The target was a PAS domain-containing protein from Flavobacteriaceae.

Target sequence: MKEAKRKTELKKVRTFANRFNWKNDLDAAFAEHEYEALIITDLDQTIRWVNEGFTTMTGYSKKFALNKTPKFLQGKKTSIASKKNIKEKITQGRPFKETIINYKKDKTPYTCEVKIIPLYNEKTTHFIAFEKQIV

Starting nanobody, numbered sequentially along the chain: QVQLVETGGGLVQPGGSLRLSCAASGFNFNLHGFGWARQVPGKGLEWVSYIGASGKTTYQDSVKGRFTISRDNAKSTVYLQMNSLKPEDTAVYYCATYGPGFFGDDPVDSWGQGTQVTVSS

This is the structural model for those sequences.
């Protein structure tokens, strides 16, 4: 069941990815990283694709989230240090993991583990985030 | 060390053109966004234009259609082409770099030294 869901979502990501000719080993990435939500952004962190788990986790629709940055998930408890760390690591262009406090649409805070991987051909074109709510 | 060096400022008549350049070094240029800001005499600092790592551009309304921001990733250089210059464009122009703040809202990471643009008869 969990594996069938992963395979279905991997296929959707590959369909989205087809035009970008990414060289990543996406099978390995999906096998290695636990997730509930998937988010693909461009280099400016504009959301270009999300899975159904994103809506379940955050309460925001796909239509609302597309073409926005994830700034709408931030709130009072979202630490400046976490934001700074993510910014620095994104500009390094390497895989990384961070923890950040996000806010659902109903304003409920939650702790989110984000694993971010650059998506690339000869150069980085996008990022994919594997996100999991932790307790 | 992050370094931003502006060139191309000077004195120009109204209606004239200038091209500002900003040479960047000391960081992964391709994954950073860049902007131009200006310090108008007797006023605060105001943003002029931005260009993202994706190449997406935005402009202040007063310069739309006259100014063009661009980037050359191979040369690690950002440009501001300024056409149809007006006396109110007189300012010190600063190049600035920002990584995406967690989603485009963080303070500027670094500033250049500035280059003077004077539009006068």
């Amino acid at each position: 069941m969990k594996e069938a869901k992963r395979k279905t979502e991997l296929k959707k990501v590959r369909t989205f990815a087809n035009r970008f000719n990414w060289k990543n080993d996406l099978d390995a990435a999906f096998a290695e990283h636990e997730y509930e939500a998937l988010i693909i952004t461009d280099l400016d962190q504009t959301i270009r694709w999300v899975n159904e788990g994103f809506t379940t986790m955050t309460g925001y629709s796909k239509k609302f989230a597309l073409n926005k940055t994830p700034k709408f998930l931030q709130g009072k408890k979202t630490s400046i240090a976490s934001k700074k760390n993510i910014k620095e690591k994104i500009t390094q262009g390497r895989p990384f993991k961070e923890t950040i406090i996000n806010y659902k649409k109903d304003k409920t805070p939650y702790t989110c583990e984000v694993k971010i991987i650059p998506l690339y051909n000869e150069k980085t074109t996008h990022f994919i985030a594997f996100e999991k709510q932790i307790v | 060390q992050v370094q931003l060096v502006e060139t191309g400022g000077g004195l120009v008549q109204p209606g004239g053109s200038l091209r500002l350049s900003c040479a960047a070094s000391g960081f992964n240029f391709n994954l950073h966004g860049f902007g131009w800001a200006r310090q108008v005499p007797g006023k605060g600092l105001e943003w002029v234009s931005y260009i993202g790592a994706s190449g997406k551009t935005t402009y202040q309304d007063s310069v739309k259609g006259r100014f063009t921001i661009s980037r050359d990733n191979a040369k690690s250089t950002v440009y501001l082409q300024m056409n149809s210059l007006k006396p109110e464009d007189t300012a010190v122009y600063y190049c600035a770099t920002y990584g995406p703040g967690f989603f485009g809202d963080d303070p500027v990471d670094s500033w250049g030294q500035g280059t003077q643009v004077t539009v006068s008869s």

Every structure and binding outcome described here was predicted by computation rather than measured.

## Round 1: positions 52 and 106

The nanobody swaps Gly52Asn and Asp106Ala were together predicted to destabilize the complex severely, leaving no reliable binding pose. Asp106 in CDR3 had formed a salt bridge with target Lys87, which alanine cannot make. Gly52 in CDR2 had only grazed target Asp44, but a side chain there may have caused crowding.

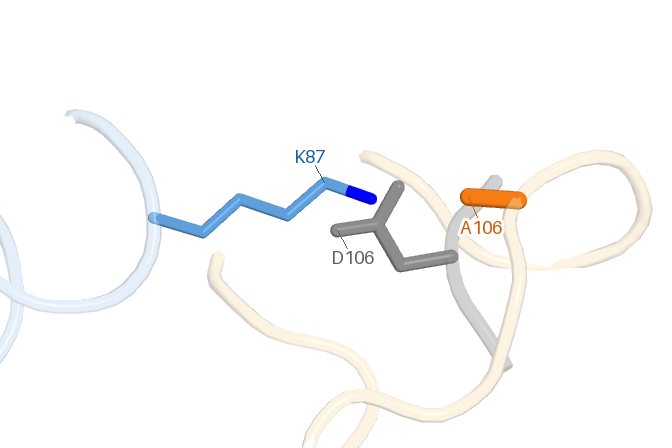
Asp106Ala beside target Lys87, with the old side chain in gray, the new one in orange and the target in blue. Only one of the repeated predictions is pictured each time, with dashes for its possible hydrogen bonds; the text follows the consensus of the predictions, so the two can differ.

## Round 2: positions 52 and 105

Gly52Tyr with Asp105Asn was also predicted to be strongly destabilizing, and the nanobody could not be placed with confidence. Asp105 in CDR3 had rested against target Lys71 in a salt bridge. Asparagine kept the shape without the charge, while tyrosine added a large ring near target Asp44. Either could have been responsible.

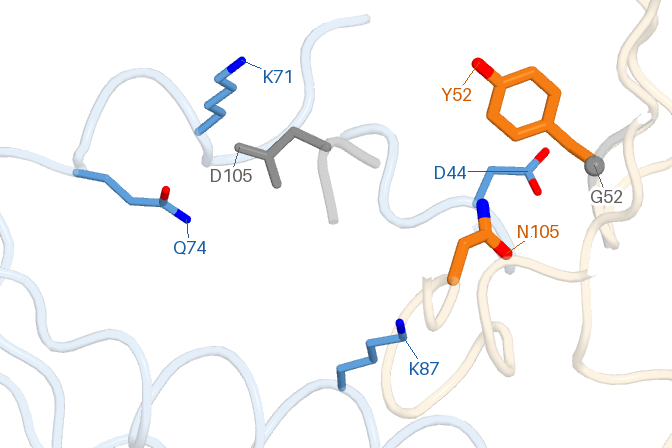
Asp105Asn and Gly52Tyr with target Asp44, Lys71, Gln74 and Lys87.

## Round 3: positions 53 and 101

Combining Ala53Val and Gly101Arg brought a large predicted destabilization, with no dependable pose. Ala53 in CDR2 had touched target Leu43 and hydrogen-bonded through its backbone to target Asp44, an arrangement that branched valine may have disturbed. Gly101 had no lasting contact, but arginine could have restricted how CDR3 bent.

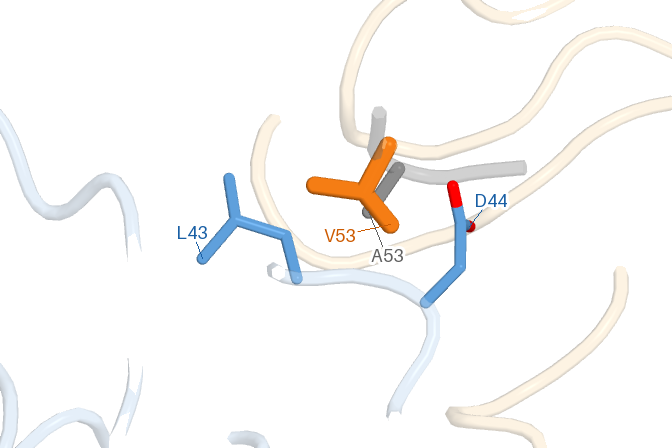
Ala53Val with target Leu43 and Asp44.

## Round 4: positions 31, 99 and 103

Leu31Ile, Gly99Phe and Phe103Asn were predicted to destabilize the complex greatly. Leu31 in CDR1 had nestled among target Leu43, Thr91 and Thr124. In CDR3, Gly99 had skimmed target Lys87 and Thr91, and Phe103 had no consistent partner. With three swaps and no trustworthy pose, the cause remained open.

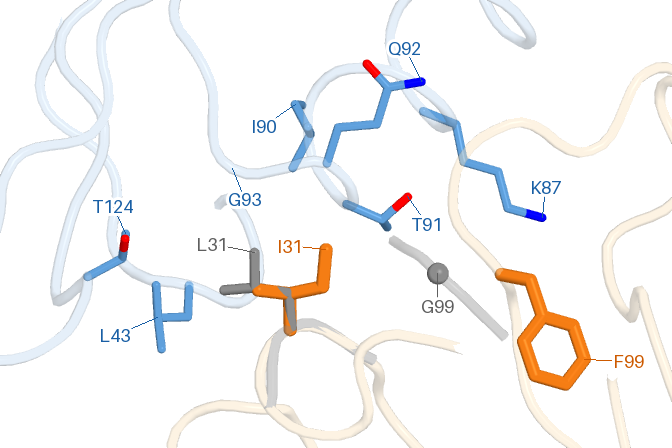
Leu31Ile and Gly99Phe with target residues including Leu43, Lys87, Thr91 and Thr124.

## Round 5: positions 105 and 107

With Asp105Gln and Pro107Val, predicted stability fell sharply and the binding mode became uncertain. Neutral glutamine could not preserve the salt bridge to target Lys71. Pro107 had only brushed target Lys87, though its rigid ring may have shaped CDR3. As in round 2, the lost charge was a plausible cause but was not tested alone.

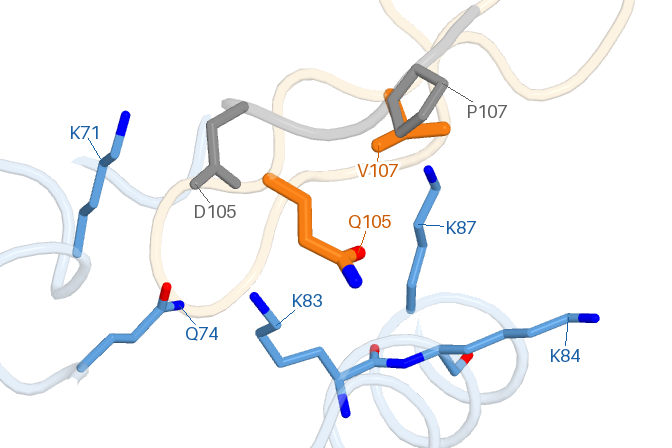
Asp105Gln and Pro107Val with target residues including Lys71, Lys83 and Lys87.

## Round 6: positions 30 and 103

Asn30Gln and Phe103Tyr were predicted to stabilize the complex, and this variant replaced the starting design as the baseline. Asn30 in CDR1 had scarcely reached target Leu43, whereas the longer Gln30 hydrogen-bonded to the backbone of target Thr124. Tyr103 lay against target Lys71, where phenylalanine had held no steady contact. Both swaps extended a side chain while largely keeping its character, and either may have supplied the gain.

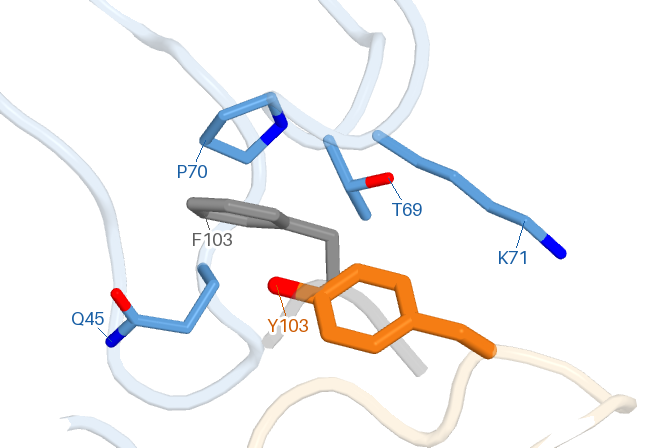
Phe103Tyr with target Gln45, Thr69, Pro70 and Lys71.

## Round 7: position 32

His32Tyr alone was predicted to destabilize the complex heavily relative to the new baseline. His32 in CDR1 had leaned on target Thr91, and with tyrosine no convincing pose emerged. The larger ring was apparently hard to accommodate in this version of the nanobody.

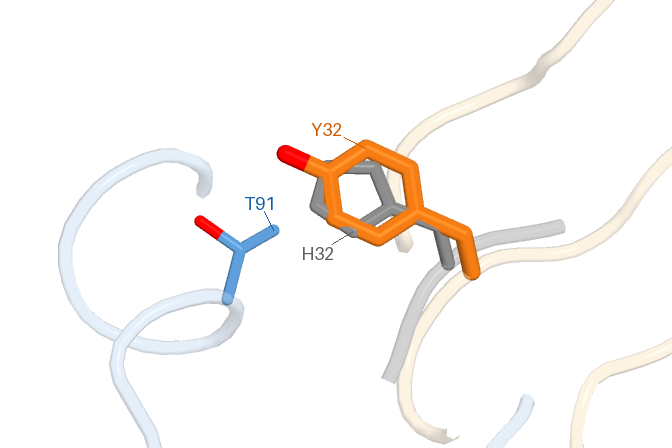
His32Tyr beside target Thr91.

## Round 8: positions 54 and 103

Ser54Arg plus Tyr103Asn caused a steep drop in predicted stability and left the pose unresolved. Ser54 in CDR2 had hydrogen-bonded to target Asp44 through both backbone and side chain. Arginine offered a complementary charge but was probably too long to reproduce that geometry. Asn103 also lacked the ring that had met target Lys71.

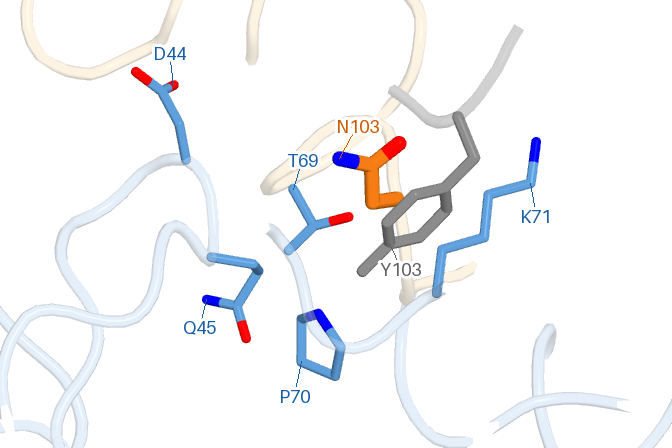
Tyr103Asn with target Asp44, Gln45, Thr69, Pro70 and Lys71.

## Round 9: positions 32, 102 and 104

His32Tyr, Phe102Ala and Gly104Asp were together predicted to be highly destabilizing, with no reliable placement on the target. Neither Phe102 nor Gly104 in CDR3 had a persistent contact in the baseline. Because His32Tyr had done similar damage alone, the round revealed little about the other two swaps.

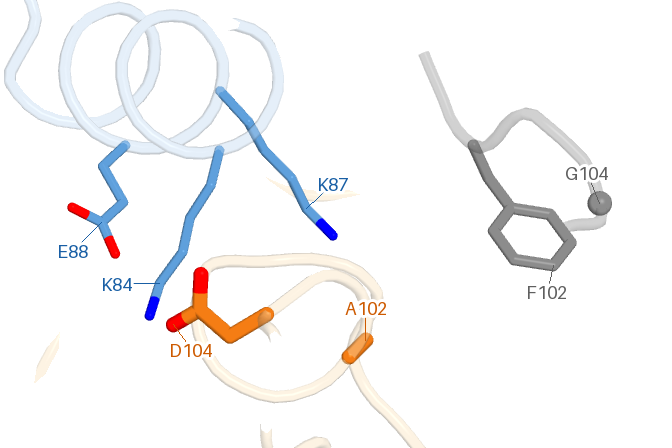
Phe102Ala and Gly104Asp with target Lys84, Lys87 and Glu88.

## Round 10: positions 54, 99 and 103

The prediction for Ser54Arg, Gly99Gln and Tyr103Gln was a far less stable complex without a well-defined pose. The swaps removed the hydroxyl that bonded to target Asp44 and the ring that contacted target Lys71. They also put a long polar side chain where glycine had just reached target Lys87. Any of these could have contributed.

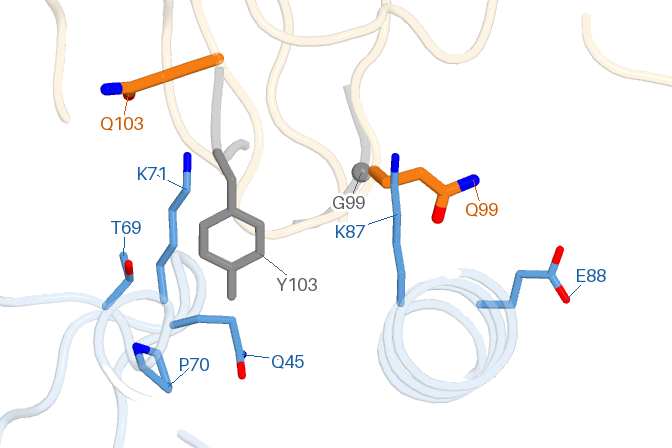
Tyr103Gln and Gly99Gln with target residues including Pro70, Lys71 and Lys87.

## Round 11: positions 54 and 103

Ser54Thr and Tyr103Ser were predicted to destabilize the complex severely, and no credible pose remained. Threonine retained a hydroxyl for target Asp44, but its extra methyl may have interfered. Serine could hardly replace an aromatic ring against target Lys71. Every swap of nanobody Ser54 had come with the loss of Tyr103, so their effects could not be separated.

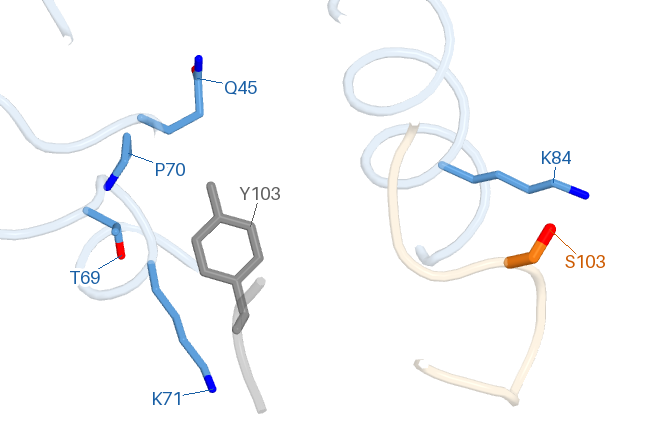
Tyr103Ser with target Gln45, Thr69, Pro70, Lys71 and Lys84.

## Round 12: positions 28 and 101

Asn28Ser with Gly101Val was predicted to destabilize the complex, though less drastically. Ser28 in CDR1 grazed target Thr91 as asparagine had, while Val101 lost glycine's faint contact with target Asp44 and Gln45. Elsewhere, the Phe102 backbone gained a hydrogen bond to target Gln74 and Tyr103 reached target Ile86, but Gln30 lost its bond to target Thr124. These mixed changes did not clearly explain the result.

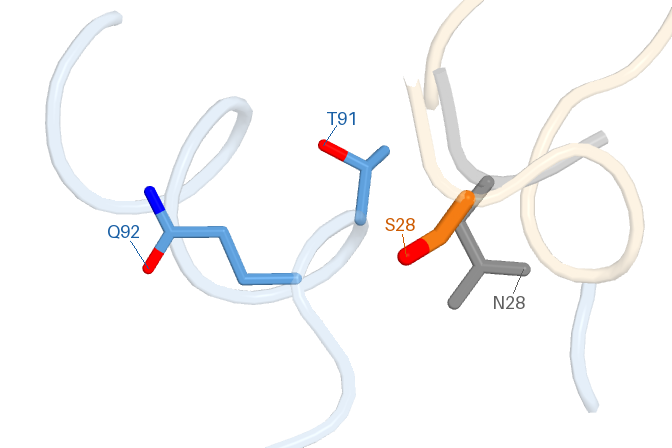
Asn28Ser with target Thr91 and Gln92.

## Round 13: position 99

The single swap Gly99Ala was predicted to stabilize the complex and joined Gln30 and Tyr103 in the baseline. Alanine packed against target Lys87, which glycine had only brushed. Further along CDR3, Tyr103 gained contacts with target Ile86 and Asn102, and Phe102 now sat among target Thr41, Gln45, Pro70, Ile86 and Ile116.

The added methyl may have filled a small gap and steadied the loop with both rings against a largely hydrophobic surface. The bulkier phenylalanine and glutamine had fared poorly at position 99, although only alongside other swaps.

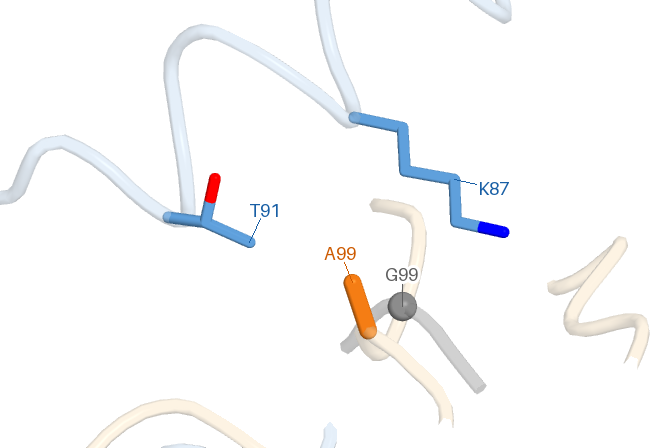
Gly99Ala with target Lys87 and Thr91.

## Round 14: positions 31, 32 and 102

Leu31Phe, His32Tyr and Phe102Ala were predicted to destabilize the complex greatly. Phe31 kept leucine's contacts and added target Gly93 and Phe127, while Tyr32 rested on target Thr91 as histidine had. Ala102, however, retained none of phenylalanine's packing. Among other shifts, Asp106 gained a salt bridge to target Lys71, Tyr103 left target Pro70 and Gln30 lost its hydrogen bond. Removing the well-packed ring at position 102 seemed the likeliest cause.

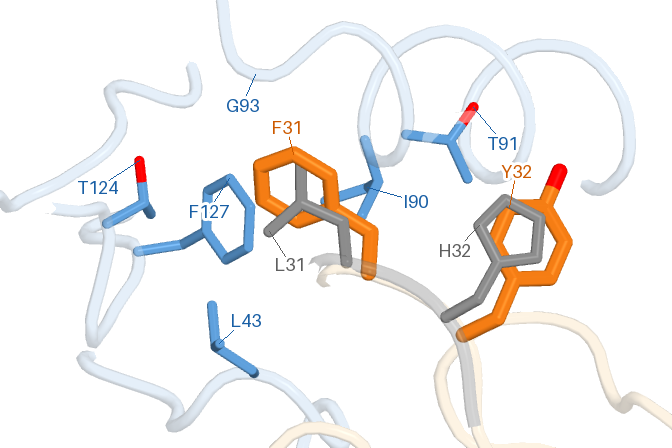
Leu31Phe and His32Tyr with target Leu43, Ile90, Thr91, Gly93, Thr124 and Phe127.

## Round 15: positions 101 and 103

Gly101Gln and Tyr103Val produced a large predicted destabilization and no dependable pose. In the baseline, Tyr103 had contacted target Pro70, Leu73, Lys83, Ile86, Ile100 and Asn102, a surface that valine was probably too small to span. Gly101 had lightly touched target Gln45 and Lys87. All three variants replacing this glycine lost ground, suggesting a need for flexibility or space, though none changed it alone.

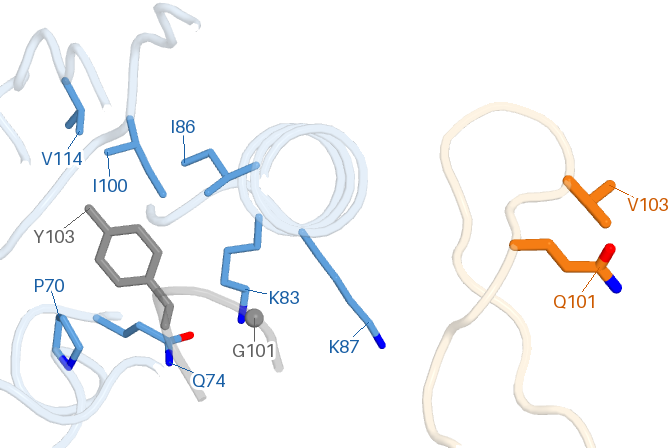
Tyr103Val and Gly101Gln with target residues including Pro70, Ile86, Lys87 and Ile100.

## Round 16: positions 31, 32 and 104

Leu31Phe, His32Tyr and Gly104Asp were predicted to stabilize the complex, and all three were kept. Where glycine had no steady contact, Asp104 lay against target Lys83 and formed salt bridges with it and target Lys87. Phe31 again extended to target Gly93 and Phe127, and Tyr32 met target Thr91. Phe102 gained a backbone-to-backbone hydrogen bond with target Lys71, and the Asp105 backbone bonded to target Lys87. Gln30 lost its bond to target Thr124, and Asp109 its salt bridge to target Lys87.

This variant differed from that of round 14 only in keeping Phe102 and adding Asp104, so one or both accounted for the reversal. Tyr32, damaging alone in round 7, was evidently tolerated here, perhaps helped by Phe31 or Ala99. Whether it contributed anything was not established.

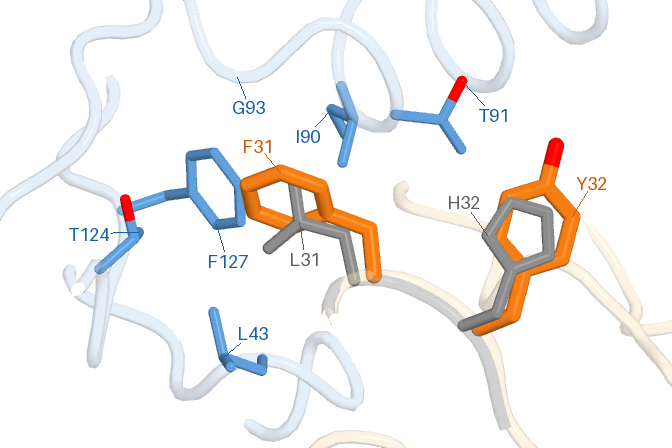
Leu31Phe and His32Tyr among target residues including Leu43, Thr91, Gly93 and Phe127.

## The final design

The round 16 variant was the best overall, carrying Asn30Gln, Leu31Phe, His32Tyr, Gly99Ala, Phe103Tyr and Gly104Asp. Its interface was modelled with confidence, and its complex was predicted to be far more stable than that of the starting nanobody.

Final sequence: QVQLVETGGGLVQPGGSLRLSCAASGFNFQFYGFGWARQVPGKGLEWVSYIGASGKTTYQDSVKGRFTISRDNAKSTVYLQMNSLKPEDTAVYYCATYAPGFYDDDPVDSWGQGTQVTVSS

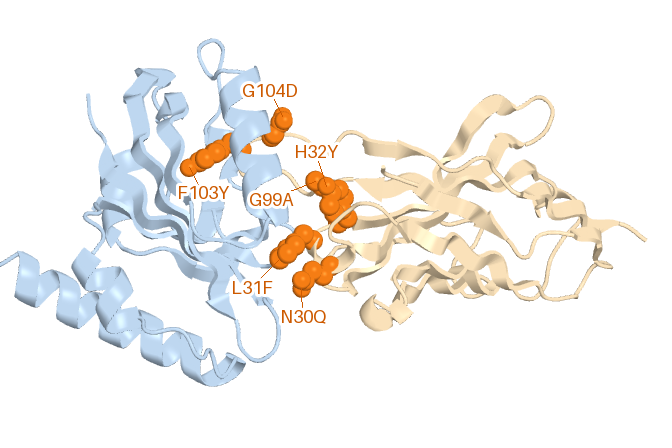
The final complex, with the target in pale blue, the nanobody in pale orange and side chains that differ from the start as orange spheres.

## What the predictions favored

The predictions favored two aromatic residues in CDR3 followed by two acidic ones. Phe102 covered target Thr41, Gln45, Pro70, Ile90 and Ile116. Tyr103 lay against target Pro70, Leu73, Ile86, Ile100 and Val114 and hydrogen-bonded to target Glu131. Asp104 and Asp105 complemented the positive charges of target Lys71, Lys83 and Lys87. Alanine at nanobody position 99, next to target Lys87, was the only improvement shown by a swap on its own.

In CDR1, the favored designs had a large hydrophobic residue at position 31 against target Leu43, Thr91 and Thr124, and a ring at position 32 on target Thr91. In CDR2, the small Ala53 and Ser54 supplied hydrogen bonds to target Asp44.

The predictions disfavored nanobody variants that removed the rings at 102 or 103, neutralized Asp105 or Asp106, enlarged residues 52 to 54 or Gly101, or put a bulky side chain at 99. Those warnings came from combined swaps, so each remained tentative. Tyrosine at 32 depended on its surroundings and was a risky swap to make alone.